The starting design is a 79-residue helical minibinder modelled against KhpA, a bacterial RNA-binding protein.

Target sequence: MEDLIRFIAENLTGDPDSIEVESYERSGTTVYELRVPASDMGRVIGRHGRMAAAIRRVINAAPLAAGQRCILDIEEAA

Starting design: DIARDIRLAEKVGKILEPQVEAAKSWMDPEIIDEFQEYIKNAKTPKQKIVYNLALEIMIKSENGEDLSIINELIKEVMQ

Predicted complex (target, then binder):
């Protein structure tokens, strides 16, 4: 799952070295934290949040989710 | 392998094409235009693949369709 999120983000931004992906468990849900530079946030979020919505749908439909709910948090990198 | 990525981008685009034509009758054209512009301006085959899949997911989700075909395409892309 982290590799999928990284693949999507690095190809949206064109900046693979700036992408950070981490995960942790919370109440039976896996939370993925995607950190991108402020300059790339627009490409990851998309107009009206449409790209972020598409990404979230991908990760919840992926075979790696195994029917588990996955939350994607998109944050600005330091 | 750039040649493989180009073939996959073309495959994904051909799968998407009839879905976009059908979606024009009910989906907000601003959404379709936004994602098609992303596809047009993609700098690499992998970026084009990501944009095509994103639009297909938007169409299928709004239409209540199963996303299993997209999972198969993702498996192929990640190989």
């Amino acid at each position: 799952m982290e590799d999928l999120i990284r693949f999507i983000a690095e190809n949206l931004t064109g900046d693979p070295d700036s992408i950070e992906v981490e995960s942790y468990e919370r109440s039976g849900t896996t939370v993925y934290e995607l950190r991108v530079p402020a300059s790339d946030m627009g490409r990851v979020i998309g107009r009206h949040g449409r790209m972020a919505a598409a990404i979230r749908r991908v990760i919840n439909a992926a075979p790696l989710a195994a029917g588990q709910r996955c939350i994607l948090d998109i944050e600005e990198a330091a | 392998d750039i040649a493989r990525d180009i073939r996959l981008a073309e495959k994904v685009g051909k799968i998407l094409e009839p879905q976009v034509e059908a979606a024009k009758s009910w989906m907000d054209p601003e959404i379709i235009d936004e994602f098609q512009e992303y596809i047009k301006n993609a700098k690499t085959p992998k970026q084009k693949i990501v944009y095509n899949l994103a639009l297909e997911i938007m169409i299928k989700s709004e239409n209540g369709e199963d996303l299993s075909i997209i999972n198969e395409l993702i498996k192929e892309v990640m190989q």

Three of the binder's four helices lie against a mostly helical face of KhpA. On helix 2, Glu30 and Glu34 form salt bridges with the target's Arg47 and Arg50, respectively. Helix 3 crosses the middle of the site, setting Val50 and Tyr51 against target Leu12 and Ile57 against target Val58. Helix 4 runs from the target's Ala61 and Pro63 to its Leu4 and Phe7.

All structures and binding effects here come from computation, and none has been measured. Each round mutates the template, meaning the best design so far, and its mutations are carried forward only if they improve on it.

## Round 1: Positions 34 and 47

Mutating the binder's glutamate 34 to methionine and glutamine 47 to asparagine is computed to be strongly unfavorable. The variant has no reliable placement on KhpA, so only the old contacts offer clues. Glu34 pairs with target Arg50 and hydrogen-bonds to the backbone of target Arg47, while Gln47 bonds to the backbone of target Asn11. Methionine has no charge and asparagine has less reach, so either could be responsible.

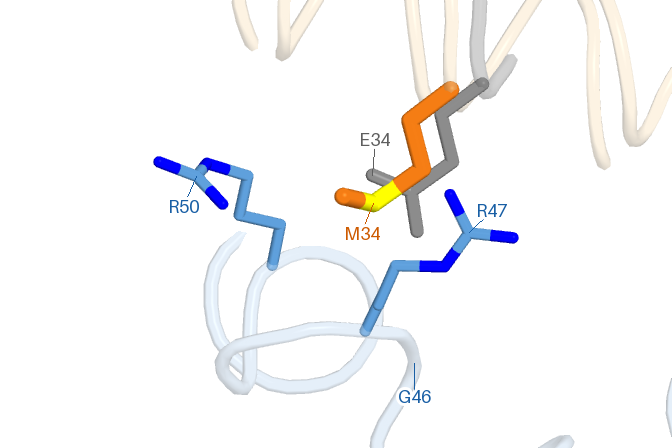
Glutamate 34 to methionine beside target Arg47 and Arg50, with the old side chain gray, the new one orange and target residues blue. Throughout, dashed lines are the polar contacts of just the one model drawn; some don't hold up in repeat predictions, and the text doesn't count them.

## Round 2: Positions 31 and 57

Next, the binder's isoleucine 31 goes to glutamate and isoleucine 57 to tyrosine, a pair computed to be unfavorable. Glu31 gains a salt bridge with target Arg50, though Glu30 loses its own with target Arg47. Tyr57 still meets target Val58, but leaves Ala54 and Arg57 for Ala61. The ring may be too bulky to sit where isoleucine does.

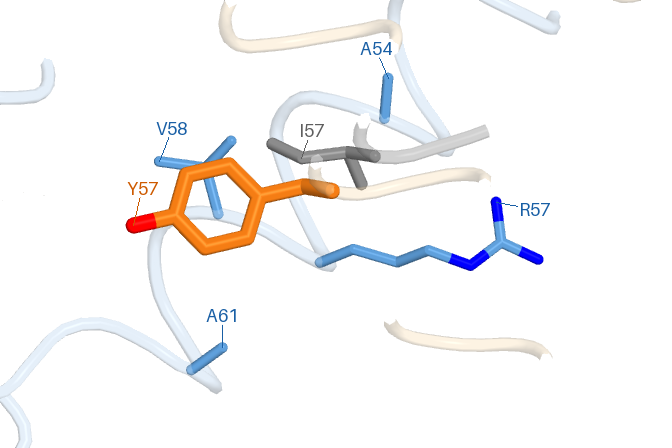
Isoleucine 57 to tyrosine, with target Ala54, Arg57, Val58 and Ala61.

## Round 3: Positions 50 and 62

Valine 50 to phenylalanine, together with glutamate 62 to methionine, is computed to be unfavorable. Binder position 62 has no lasting contact in either form. Phe50 extends beyond target Leu12 to Ile8 and Met51, but the binder's Lys46 comes off target Phe7, its Gln47 loosens against target Asn11, and the Glu30 salt bridge disappears. The larger side chain may gain contacts at its neighbors' expense.

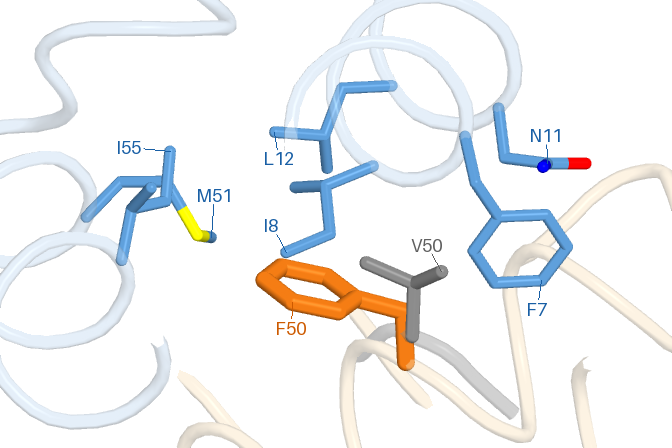
Valine 50 to phenylalanine among target Phe7, Ile8, Leu12 and Met51.

## Round 4: Positions 46 and 61

Changing the binder's lysine 46 to glutamate and serine 61 to leucine is computed to be highly unfavorable, and leaves the binding mode uncertain. In the template, Lys46 lies against target Phe7 and Ser61 against target Arg57. A negative charge beside an aromatic ring could be costly, as could a bulky nonpolar group beside the arginine.

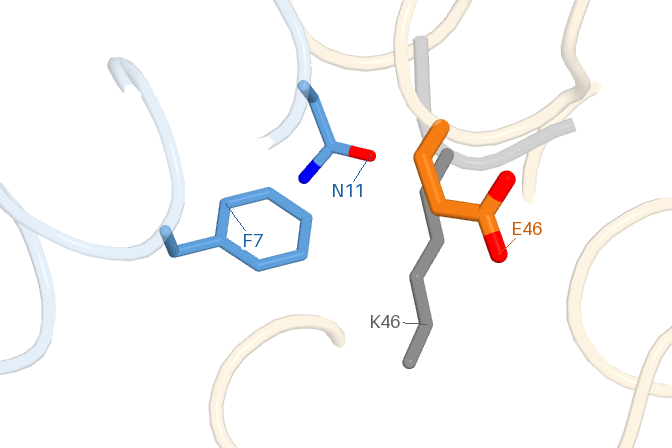
Lysine 46 to glutamate near target Phe7 and Asn11.

## Round 5: Positions 57 and 77

Isoleucine 57 to valine and valine 77 to leucine are together computed to be neutral. The binder's Val57 keeps target Ala54, Arg57 and Val58, and its Leu77 stays on target Phe7. Both spots seem to tolerate one carbon more or less in an aliphatic side chain.

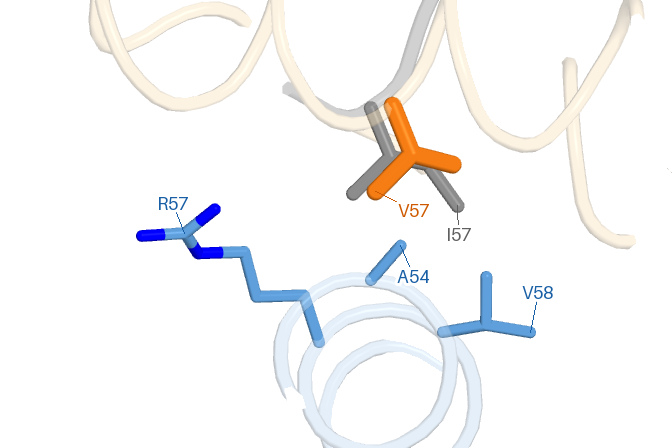
Isoleucine 57 to valine against target Ala54, Arg57 and Val58.

## Round 6: Positions 50 and 67

With the binder's valine 50 mutated to tyrosine and leucine 67 to phenylalanine, the effect is computed to be unfavorable. Phe67 simply inherits the contact with target Ala61. Tyr50 repeats the pattern of round 3, adding target Ile8 and Met51 while binder Lys46 loses target Phe7. Neither ring is tested alone, but the repetition suggests crowding at position 50.

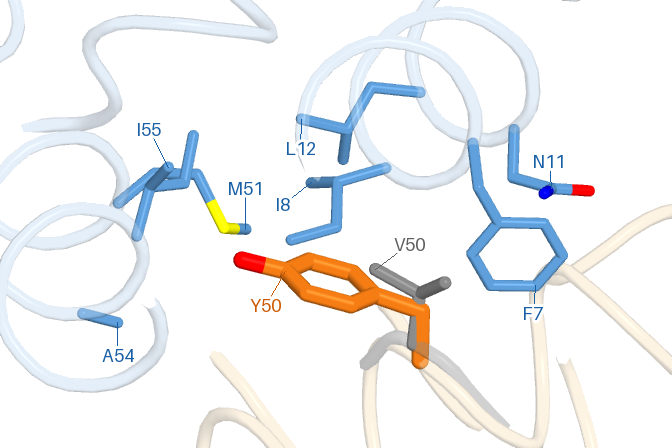
Valine 50 to tyrosine among target Phe7, Ile8, Leu12 and Met51.

## Round 7: Positions 34 and 51

This round takes the binder's glutamate 34 to arginine and tyrosine 51 to phenylalanine, and is computed to be severely unfavorable. No dependable complex emerges. Arg34 would bring a positive charge up to the target's Arg47 and Arg50, making repulsion plausible. Phe51 removes the hydroxyl from a ring that lies on target Leu12 and Met51, which may also matter.

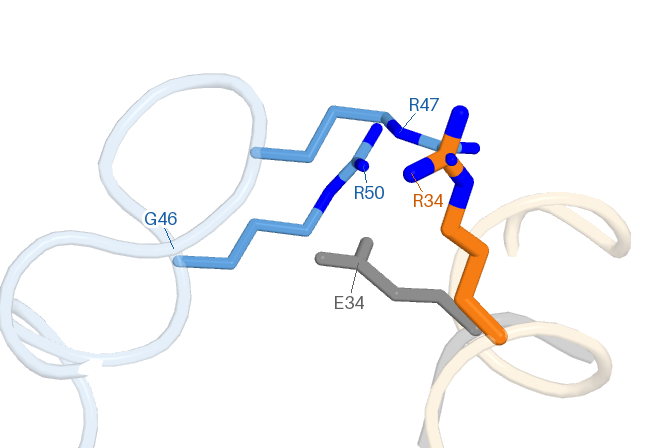
Glutamate 34 to arginine near target Arg47 and Arg50, with the variant laid onto the earlier design's pose.

## Round 8: Positions 46 and 67

Lysine 46 to asparagine, paired with leucine 67 to methionine, is computed to make little difference. The binder's Asn46 still touches target Phe7 and its Met67 still touches target Ala61, although Gln47 fits less closely against target Asn11. Position 46 apparently can do without a positive charge. The starting design remains the template.

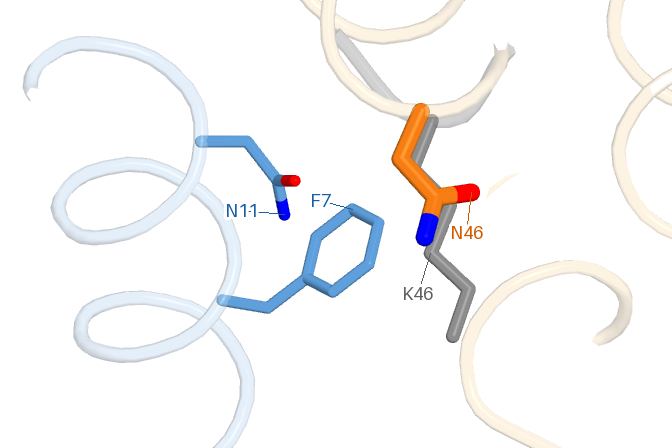
Lysine 46 to asparagine beside target Phe7 and Asn11.

## Round 9: Positions 66 and 71

Mutating the binder's aspartate 66 to asparagine and asparagine 71 to glutamine is computed to be favorable. Loop position 66 has no persistent contact before or after. Gln71 preserves the hydrogen bond to the backbone of target Ala61 and stays against Pro63, while giving up nonpolar contact with Ala61 and Ala62. Binder Ile74 now reaches target Ala62, and contact with target Asn11 is gained by Lys46 and partly lost by Gln47.

The longer amide may let helix 4 settle better while keeping its hydrogen bond, though removing the loop's charge could contribute too. Both mutations enter the template.

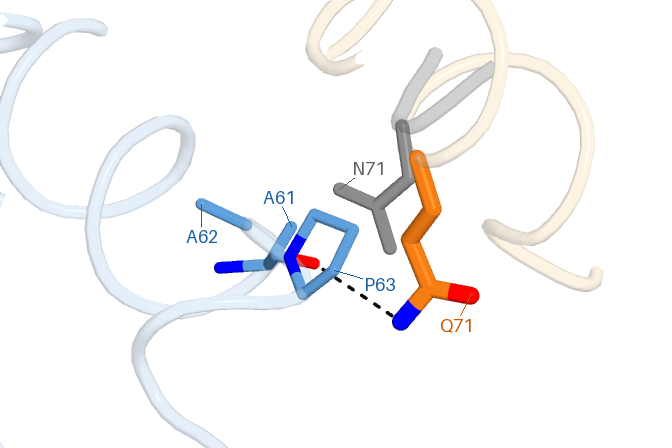
Asparagine 71 to glutamine, with target Ala61, Ala62 and Pro63.

## Round 10: Positions 46 and 47

Against the updated template, lysine 46 to threonine with glutamine 47 to histidine is computed to be strongly unfavorable. The binder can no longer be placed with confidence. Its Lys46 had covered target Phe7 and Asn11, and its Gln47 had bonded to that asparagine's backbone. Threonine is short and histidine less flexible, so they may fail to reproduce those contacts.

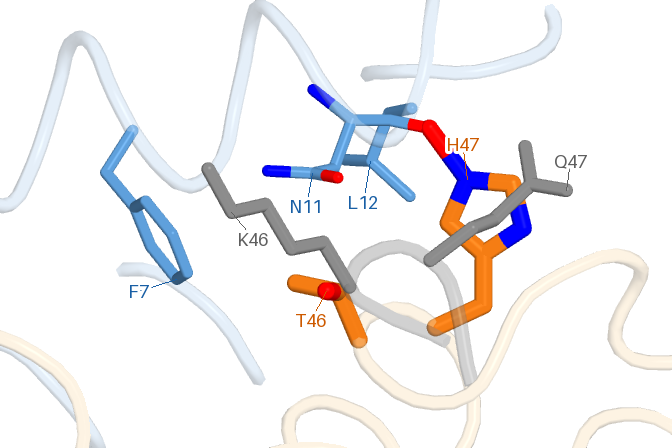
Lysine 46 to threonine and glutamine 47 to histidine, near target Phe7, Asn11 and Leu12.

## Round 11: Positions 34 and 51

The binder's glutamate 34 becomes valine and its tyrosine 51 becomes phenylalanine, a combination computed to be very unfavorable. Again the docking is unresolved. Valine cannot form the salt bridge with target Arg50, but Phe51 is also present, as in round 7, so the loss cannot be pinned on the missing acid.

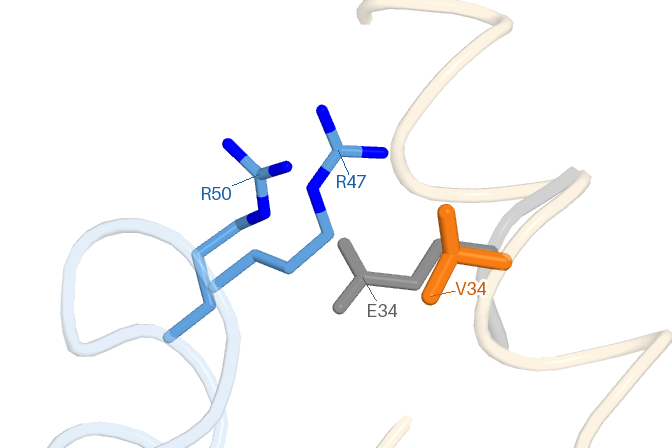
Glutamate 34 to valine near target Arg47 and Arg50, with the variant superimposed on the earlier design's pose.

## Round 12: Positions 15 and 46

Isoleucine 15 to lysine plus lysine 46 to arginine is computed to be about neutral. Binder position 15 stays clear of the target, and Arg46 only grazes target Phe7 and Asn11. Binder Val50 loses the template's contacts with target Phe7 and Ile8, while Gln47 gains a hydrogen bond to the backbone of target Leu12. These shifts, and others nearby, seem to cancel.

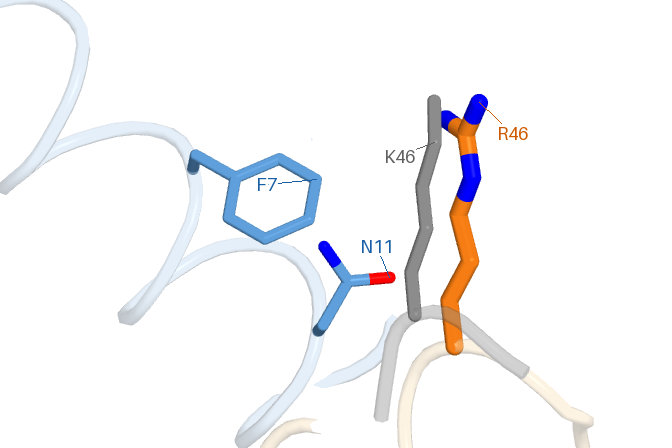
Lysine 46 to arginine beside target Phe7 and Asn11.

## Round 13: Positions 51 and 57

Tyrosine 51 to isoleucine, alongside isoleucine 57 to leucine, is computed to be sharply unfavorable. The binder's Ile51 loses target Met51 and hardly reaches Leu12, while its Leu57 trades target Ala54 for Ala61. Removing the ring probably leaves the center of the interface underfilled, although the shift at 57, also seen with tyrosine in round 2, may add to the cost.

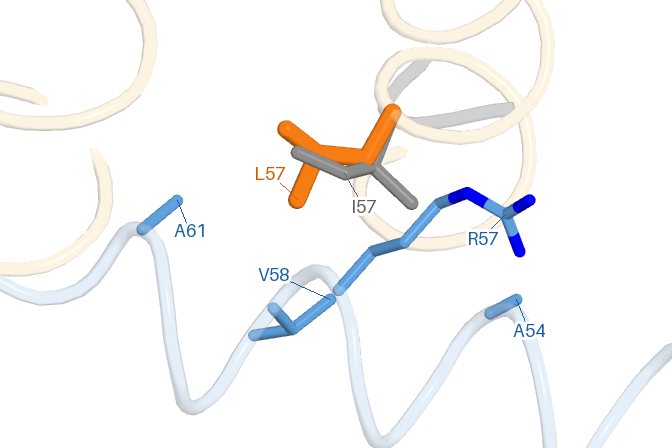
Isoleucine 57 to leucine, with target Ala54, Arg57, Val58 and Ala61.

## Round 14: Positions 10 and 77

Little change is computed for the binder's glutamate 10 to arginine with valine 77 to leucine. Position 10 makes no regular contact with KhpA, and Leu77 sits on target Phe7, as in round 5. Binder Met78 slips off that ring and the Glu30 salt bridge with target Arg47 opens, suggesting that neither contact is essential.

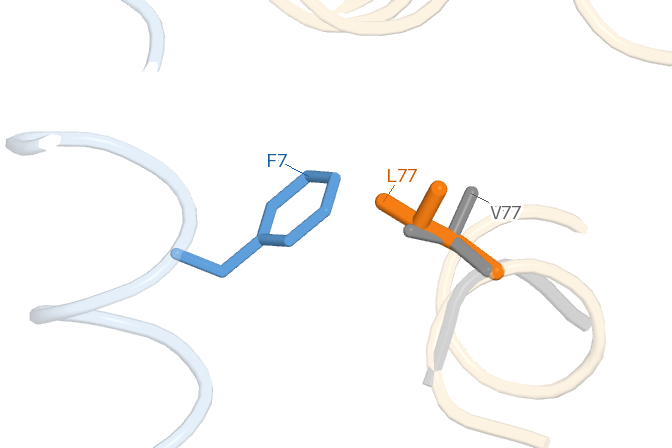
Valine 77 to leucine against target Phe7.

## Round 15: Positions 51 and 78

Replacing the binder's tyrosine 51 with phenylalanine and methionine 78 with histidine is computed to be strongly unfavorable. Phe51 retains target Leu12 and Met51, so its contacts reveal no role for the missing hydroxyl. His78 keeps target Phe7 but loses Asp3 and Leu4, and binder Gln71 leaves target Pro63. A polar ring may loosen this end of helix 4, yet Phe51 remains suspect, since all its variants fare poorly.

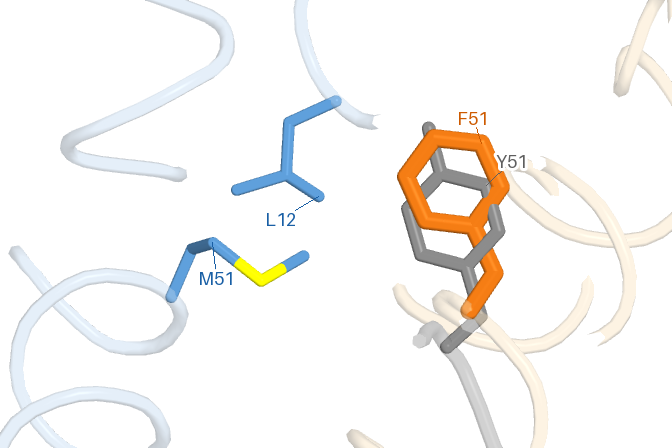
Tyrosine 51 to phenylalanine against target Leu12 and Met51.

## Round 16: Positions 34 and 67

Glutamate 34 to aspartate and leucine 67 to alanine are computed to be neutral overall. The binder's shorter acid forms salt bridges with both target Arg47 and Arg50, which suggests that charge matters more than length here. Ala67 gives up an already faint contact with target Ala61. Binder Tyr38 and Gln47 gain hydrogen bonds to the target's backbone, while Gln71 loses one. The round 9 template stays.

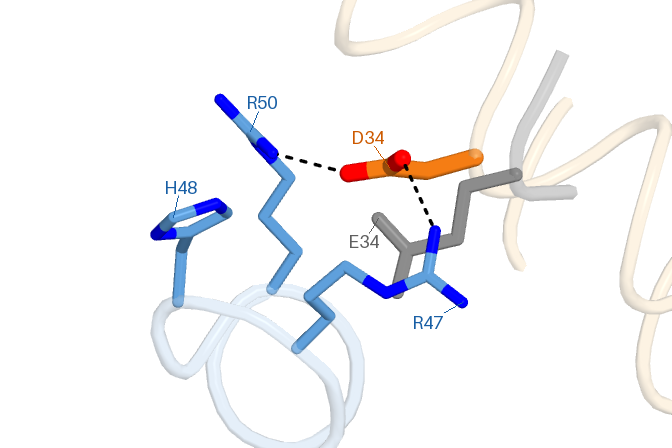
Glutamate 34 to aspartate, with target Arg47, His48 and Arg50.

## Round 17: Positions 46 and 51

When the binder's lysine 46 goes to phenylalanine and tyrosine 51 to aspartate, the result is computed to be severely unfavorable, with no trustworthy bound arrangement. Aspartate would put a small charged group against the target's nonpolar Leu12 and Met51, where it would be costly to bury. Phe46 might also crowd target Phe7 and Asn11.

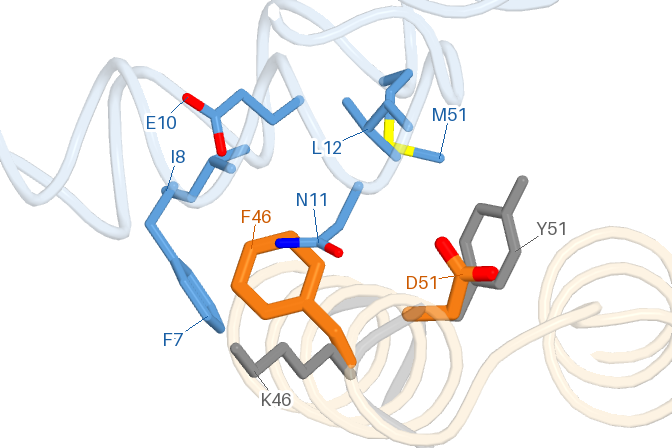
Lysine 46 to phenylalanine and tyrosine 51 to aspartate near target Phe7, Asn11, Leu12 and Met51, with the variant laid onto the earlier design's pose.

## Round 18: Positions 26 and 77

Tryptophan 26 to tyrosine, combined with valine 77 to isoleucine, is computed to be favorable. Binder position 26 has no sustained target contact, and Ile77 rests on target Phe7 as valine did. Binder Leu67 firms up against target Ala61, while Met78 leaves target Phe7 and the Glu30 salt bridge opens.

Much the same shifts accompany leucine 77 in the neutral round 14, so the contacts do not explain the gain. Isoleucine's branching may suit Phe7 better, or Tyr26 may act indirectly. Both mutations are kept.

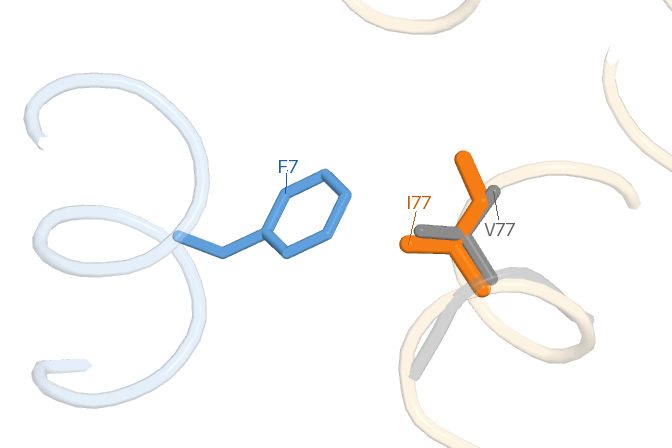
Valine 77 to isoleucine against target Phe7.

## The final design

The best design overall comes from round 18 and carries Tyr26, Asn66, Gln71 and Ile77. Its interface is confidently modelled, and its predicted binding is far better than that of the starting design.

Final sequence: DIARDIRLAEKVGKILEPQVEAAKSYMDPEIIDEFQEYIKNAKTPKQKIVYNLALEIMIKSENGENLSIIQELIKEIMQ

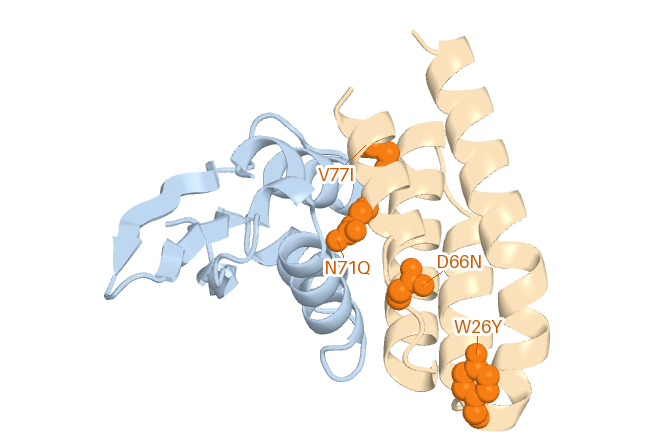
The final complex, with the target pale blue, the binder pale orange and the side chains that differ from the start as orange spheres.

## What KhpA wants from a binder

Because every mutation came with a partner, preferences at single positions are inferences. At the center, the predictions favor tyrosine at binder position 51, over target Leu12 and Met51, with Phe35 and Tyr38 also covering that methionine. Every variant replacing Tyr51 is computed to be much worse. Beside it they favor compact aliphatic residues: valine at 50, and isoleucine or valine at 57, facing target Ala54 and Val58.

At the edges, they favor an acid at binder position 34 for the target's Arg47 and Arg50, and glutamines at 47 and 71 that bond to the backbone of target Asn11 and Ala61. Along helix 4, the preferred arrangement has Ile74 and Met78 on target Leu4, and isoleucine at 77 on target Phe7. Binder position 46 accepts lysine, asparagine or arginine, position 67 tolerates methionine or alanine, and the Glu30 salt bridge appears dispensable.

The predictions argue against removing the acid at binder position 34, replacing Gln47 or Tyr51, and putting aromatic rings at 50 or 57. They favor side chains that fit this surface without displacing their neighbors.